Single replacements in a nanobody against human Protocadherin Fat 4

The starting design is a 125-residue nanobody (VHH) that rests its CDR2 and CDR3 loops against a cadherin domain of human Protocadherin Fat 4.

Target: GSSHYQAGVPEDAVVGSSVLQVAAADADEGTNADIRYRLQDEGTPFQMDPETGLITVREPLDFEARRQYSLTVQAMDRGVPSLTGRAEALIQLLDVNDNDPVV

Starting binder: AVQLQASGGGFVQPGGSLRLSCAASGFTSDDYSIGWFRQAPGKEREFVSAILWRYGVTYYADSVKGRFTISRDNSKNTVYLQMNSLRAEDTATYYCAANERFASISTGEDQYDYWGQGTQVTVSS

Predicted complex (target, then binder):
């Protein structure tokens, strides 16, 4: 996996929408079931599935209130807490109300 | 199966323009993104621009913002990258890529599941 992730998400993305897939470097080779993921950050409108590393929208997004989030992701081997990886995810909210050109 | 076909590469002088096309087929809904990555000799592949198909929302790497415009044509299932004010550092193989998993535009190539063959863009003085 990467140590840095960046994505733009539409401000009107509904709760439950998928944003990014994070994967630990040693999760290749079919060992993802042994890795647990979590976000260190609190009070953001995002959440992370501890088994898959998928970041999703947890609360309605508000472009007017905050346009960018820098999240810290930890990936931990189950039973060996000292063996952790870290990644940063930069999520920018995108303004969709302008009806961007379609052609 | 999702298929992507990139075209429109070529030779151009600095300051010139070129338009790349990415013809797409095989998506099961409008919830996908299509974007462009590029790879110069000796460098890693890097994000250029992408569009979130359903909403037409676009995102650009800082290095191309203001010079490149991504757009879509719903009637042809095609994404275009209009490249203006081209520079020598824009010389690269350009790849069209897509994903169906996210309601977002990612700059990471590992977030894209489908890739077209590259098209060469060469900017030479």

Every structure and binding effect described here is computed rather than measured. Residues are numbered sequentially along each chain, not by an antibody scheme.

In CDR3, binder Ala103, Ile105 and Thr107 form backbone-to-backbone hydrogen bonds with target Ser18, Gly8 and Gln6, respectively, while binder Phe102 lies across target Ser18 to Gln21. In CDR2, binder Leu52 touches target Pro10, and binder Val57 and Tyr59 meet the surface around target Leu94. Each trial is compared with the baseline, the best design so far.

1. Binder Val57, in CDR2, rests against target Leu94 and Val96. Is V57Y tolerated without loss of predicted affinity? Yes, and predicted affinity even improves, so V57Y enters the baseline. Tyrosine keeps both contacts, reaches target Pro10 and hydrogen-bonds to target Asp12, although binder Tyr59 loses its packing against target Gln92. The larger side chain probably covers this mostly nonpolar patch more fully.

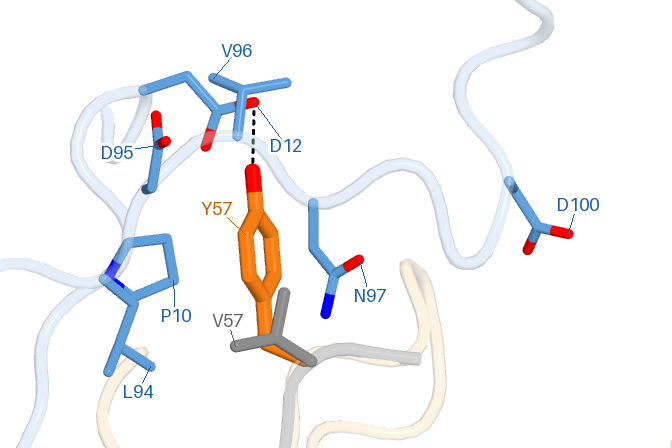
V57Y near target Pro10, Asp12, Leu94 and Val96, with the old side chain gray, the new one orange and target residues blue. These views use one predicted model apiece and draw its polar contacts as dashes; a bond that most other predictions lack is treated as absent in the text.

2. Binder Gly108, in CDR3, has no lasting contact with the target. Is G108L predicted to make the nanobody a weaker binder? Yes, it is predicted to be weaker, and glycine stays. Leucine reaches target Tyr5, but binder Gln111 loses contact with target Leu20. The loop may need glycine's flexibility or small size here.

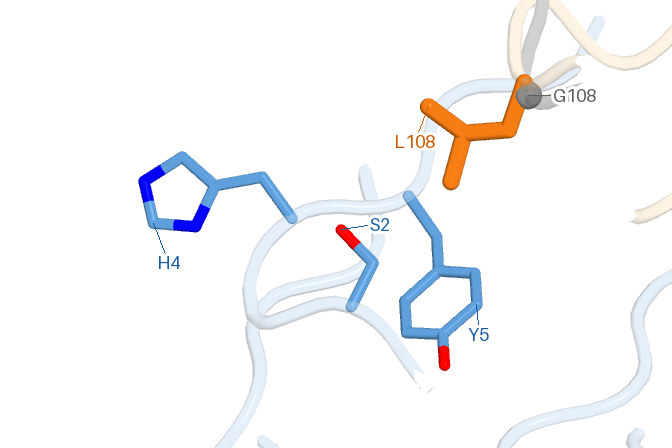
G108L beside target Ser2, His4 and Tyr5.

3. Binder Ala103 pairs its backbone with that of target Ser18. True or false: A103L strengthens predicted binding? False; predicted binding gets weaker, and the replacement is dropped. Leucine keeps the pairing and touches target Pro10 and Ala13. Binder Phe102 gains target Leu54, while binder Tyr59 loses target Leu94. Accommodating the leucine may shift the binder at CDR2's expense.

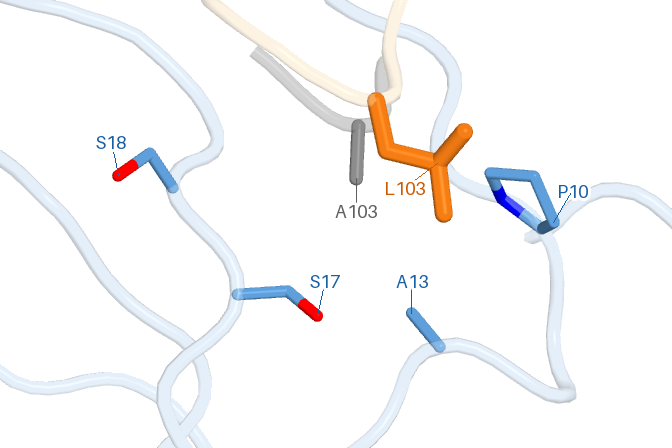
A103L with target Pro10, Ala13, Ser17 and Ser18.

4. Binder Ile105 shares a backbone hydrogen bond with target Gly8. Would I105T be expected to bind less well than the baseline? Yes, weaker binding is predicted, so isoleucine remains. Threonine adds a hydrogen bond to that glycine's backbone, and packing is gained at target Gln92 and Leu54. However, binder Tyr59 leaves target Leu94, and binder Ser106 loses its bond to target Gln6. A nonpolar side chain probably suits this spot better.

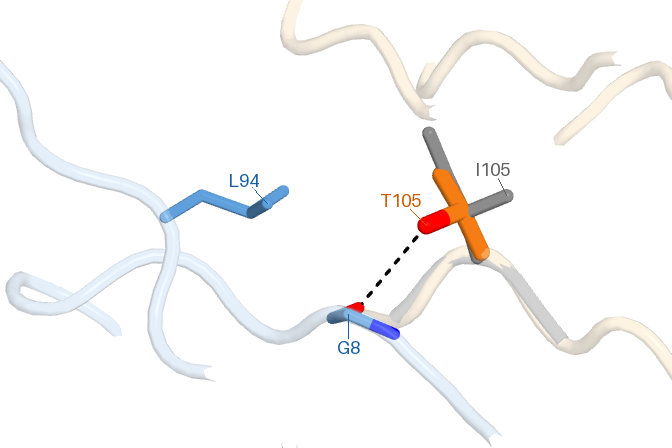
I105T near target Gly8 and Leu94.

5. Binder Tyr59, in CDR2, hydrogen-bonds to target Gln6 and Gln92 and leans on target Leu94. Where does Y59H stand relative to the baseline? It falls behind in predicted binding and is set aside. Histidine only grazes the two glutamines, which suggests that its shorter side chain cannot match the reach of tyrosine's ring and hydroxyl.

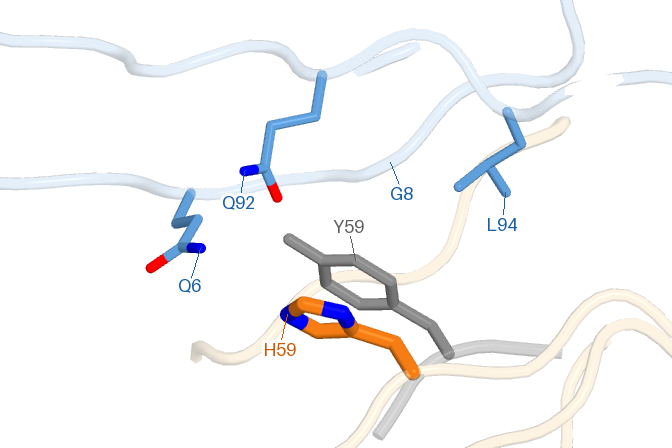
Y59H with target Gln6, Gly8, Gln92 and Leu94.

6. Binder Gln111, in CDR3, lies against target Leu20 and Gln21 and hydrogen-bonds to the latter's backbone. Is Q111Y tolerated without loss of computed affinity? No, a large loss is predicted, and glutamine stays. The variant has no reliably modelled placement, so its contacts are unknown. A rigid ring may be unable to reproduce the amide's bond to the backbone.

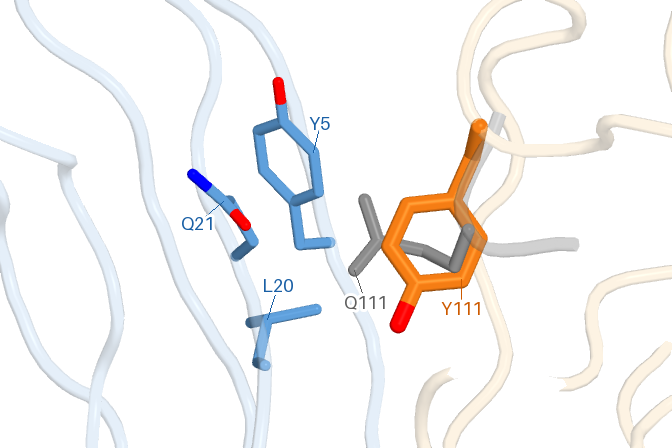
Q111Y beside target Tyr5, Leu20 and Gln21.

7. Binder Thr58, in CDR2, only brushes target Leu94. Is T58N predicted to make a weaker binder? Yes, computed binding is weaker, and the baseline stands. Asparagine lightly touches target Leu94 and Asn99, and binder Tyr57 gains packing against target Asn99. These contacts do not explain the decline.

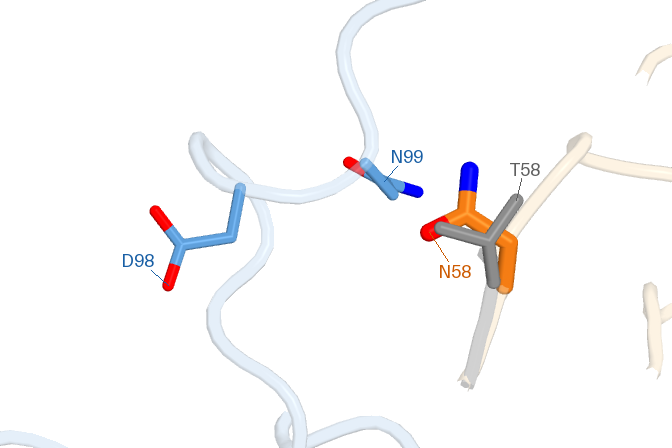
T58N near target Asp98 and Asn99.

8. Binder Ser104, in CDR3, nestles against target Val9 and Val19 and hydrogen-bonds to the latter's backbone. True or false: S104F strengthens modelled binding? False; predicted binding gets far weaker, so serine is retained. No dependable arrangement of the complex emerges. Phenylalanine lacks the hydroxyl and is probably too large for a position so close to the target's strands.

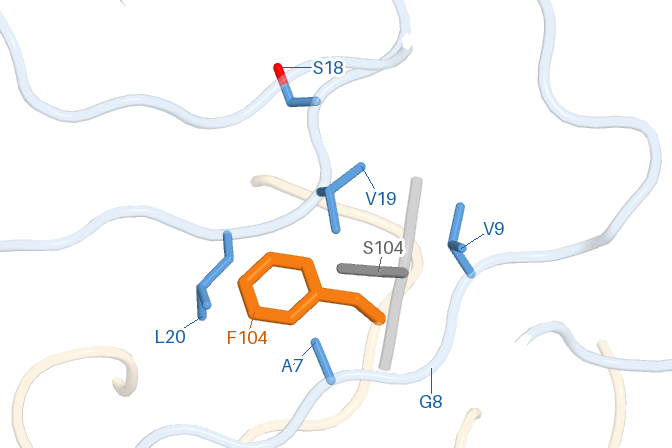
S104F among target Ala7, Gly8, Val9, Val19 and Leu20.

9. Binder Gln111 still touches target Leu20 and Gln21 and bonds to the latter's backbone. Would Q111E be expected to bind less well than the baseline? Yes, much weaker binding is expected, and the replacement is discarded. The binder cannot be placed with confidence. Glutamate has nearly glutamine's shape but is charged and cannot donate a side-chain hydrogen bond. Together with Q111Y, this suggests that the amide itself matters.

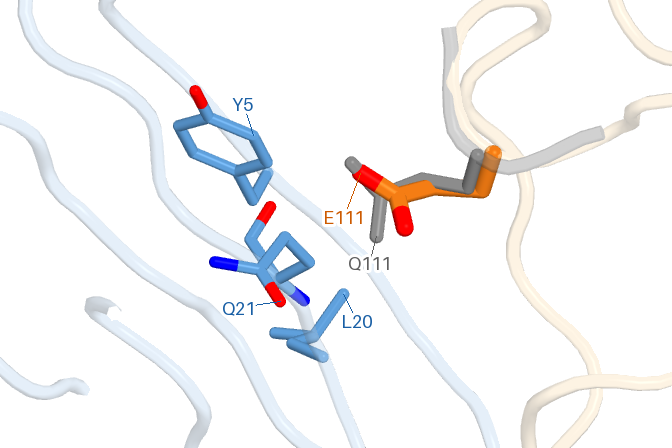
Q111E beside target Tyr5, Leu20 and Gln21.

10. Binder Tyr57 covers target Pro10, Leu94 and Val96 and hydrogen-bonds to target Asp12. Where does Y57G stand against the baseline? It is far behind in predicted binding, so tyrosine stays. Glycine holds no stable contact, and binder Tyr59 trades packing against target Leu94 for target Gln92. Leaving the nonpolar patch uncovered is the likely cost.

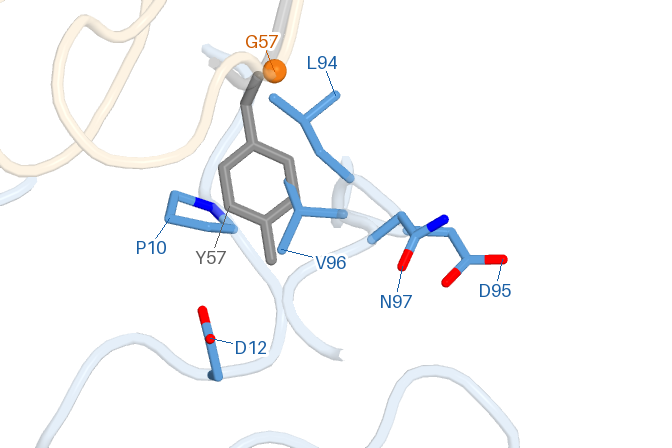
Y57G with target Pro10, Asp12, Leu94 and Val96.

11. Binder Gly56, in CDR2, makes only glancing contact with target Asn99. Is G56N tolerated without loss of computed affinity? No, predicted affinity falls, and glycine is kept. Asparagine's contact is just as faint. Binder Tyr55 now meets target Pro10 and Asp12, but binder Tyr57 loses target Asp12 and Val96, and binder Tyr59 loses its bond to target Gln92. Glycine probably permits a loop shape that positions binder Tyr57 and Tyr59.

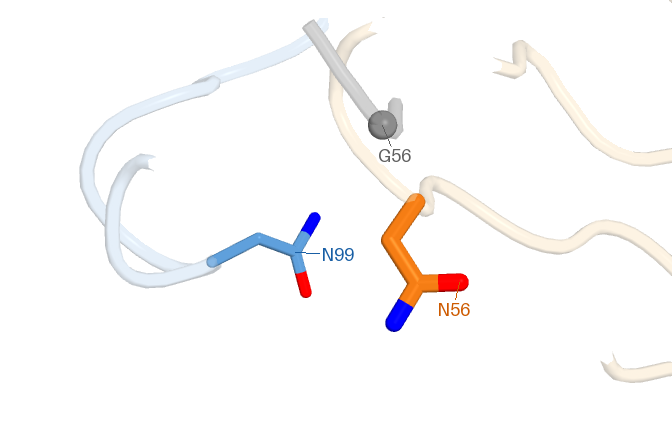
G56N near target Asn99.

12. Binder Thr107, in CDR3, lies against target Gln6 and pairs with its backbone. Is T107L expected to make a weaker binder? No, a stronger one is predicted, and T107L joins the baseline. Leucine keeps both interactions. Binder Tyr57 and the backbone of binder Thr58 engage target Asn99, and binder Tyr59 settles against target Gln92, while binder Tyr59 and Ser106 lose hydrogen bonds to target Gln6. The benefit may come from a small resettling of the interface.

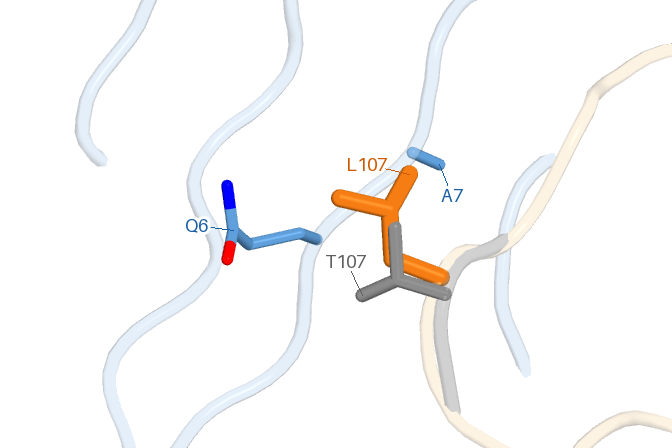
T107L beside target Gln6 and Ala7.

13. Binder Ser106, in CDR3, now only skims target Gln6, Ala7 and Leu20. True or false: S106V strengthens computed binding? True, predicted binding improves, and S106V is carried forward. Valine presses against target Leu20, a contact that binder Gln111 gives up. With serine's hydrogen bond already gone, a nonpolar side chain is plausibly the better neighbor for that leucine.

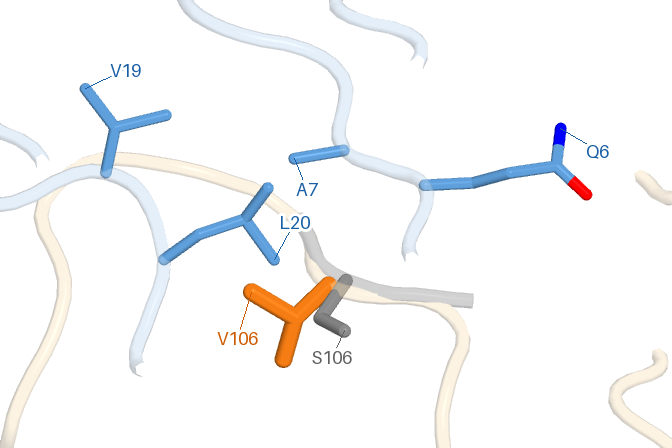
S106V with target Gln6, Ala7, Val19 and Leu20.

14. Binder Tyr57 continues to span target Pro10, Leu94 and Val96 and to bond with target Asp12. Would weaker binding be expected from Y57H? No, comparable binding is predicted, and the baseline is unchanged. Histidine retains only target Pro10 and Val96, which suggests that covering these matters more than the hydrogen bond.

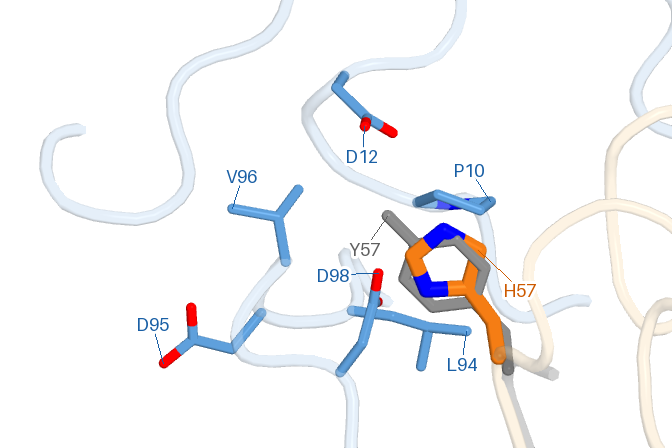
Y57H near target Pro10, Asp12, Leu94 and Val96.

15. Binder Ala103 still meets target Ser18 backbone to backbone. Where does A103D stand relative to the baseline? It is about level in predicted binding, so alanine stays. Aspartate keeps the pairing, adds hydrogen bonds to target Ser18 and touches target Ser17. Binder Arg101 bonds to target Ser18 and Gln21, and binder Phe102 reaches target Leu54, but binder Gln111 loses packing against target Gln21. The cost of stripping water from a charged group may offset the gains.

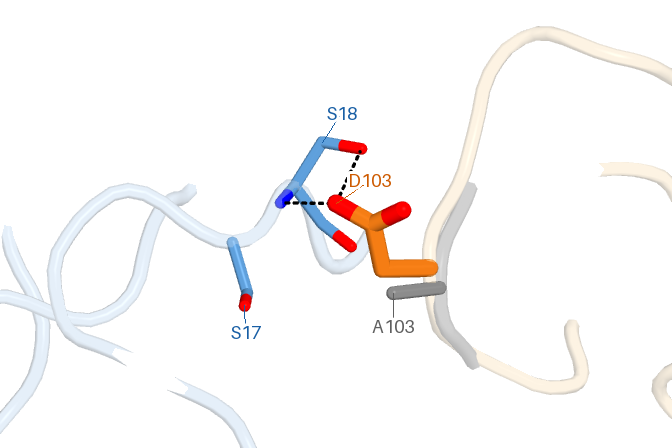
A103D beside target Ser17 and Ser18.

16. Binder Tyr57 offers a hydrogen bond to acidic target Asp12 while resting on target Pro10, Leu94 and Val96. Is Y57R tolerated without loss of modelled affinity? Yes, with predicted affinity essentially unchanged, and tyrosine remains. Arginine keeps target Pro10 and Val96, bonds to the latter's backbone and forms a salt bridge with target Asp12. Its long side chain probably supplies similar coverage, with no evident net benefit from the charge.

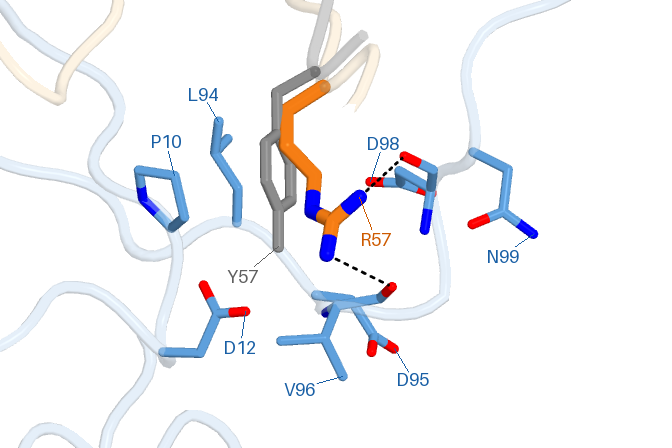
Y57R with target Pro10, Asp12, Leu94 and Val96.

The best design overall is V57Y+S106V+T107L. It is predicted to bind far better than the starting design, and its interface is modelled with confidence.

Final binder: AVQLQASGGGFVQPGGSLRLSCAASGFTSDDYSIGWFRQAPGKEREFVSAILWRYGYTYYADSVKGRFTISRDNSKNTVYLQMNSLRAEDTATYYCAANERFASIVLGEDQYDYWGQGTQVTVSS

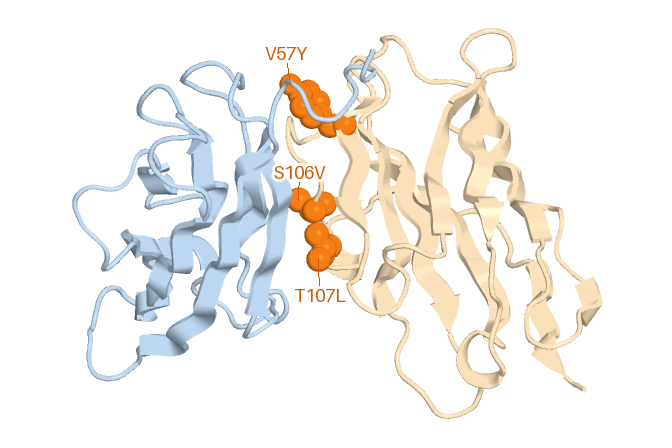
The whole final complex, with the target pale blue, the binder pale orange and the side chains of V57Y+S106V+T107L as orange spheres.

The predictions favor a CDR3 whose backbone pairs with target Gln6, Gly8 and Ser18, with nonpolar side chains at binder positions 105, 106 and 107. They also favor a small serine at binder 104 and a glutamine at binder 111, both bonding to the target's backbone. Alanine and aspartate serve about equally at binder 103. Binder Leu52 and Phe102 add packing, though neither is tested by replacement.

In CDR2, the predictions favor tyrosine at binder 59, reaching target Gln92 and Leu94, and a large side chain at binder 57 (tyrosine, histidine or arginine) covering target Pro10 and Val96. On the binder, they argue against bulky nonpolar residues at 103 and 104, glycine at 57, loss of the amide at 111, and the replacements tried at Gly56, Thr58 and Gly108. A new contact is no guarantee of better predicted binding, particularly when established contacts are lost along with it.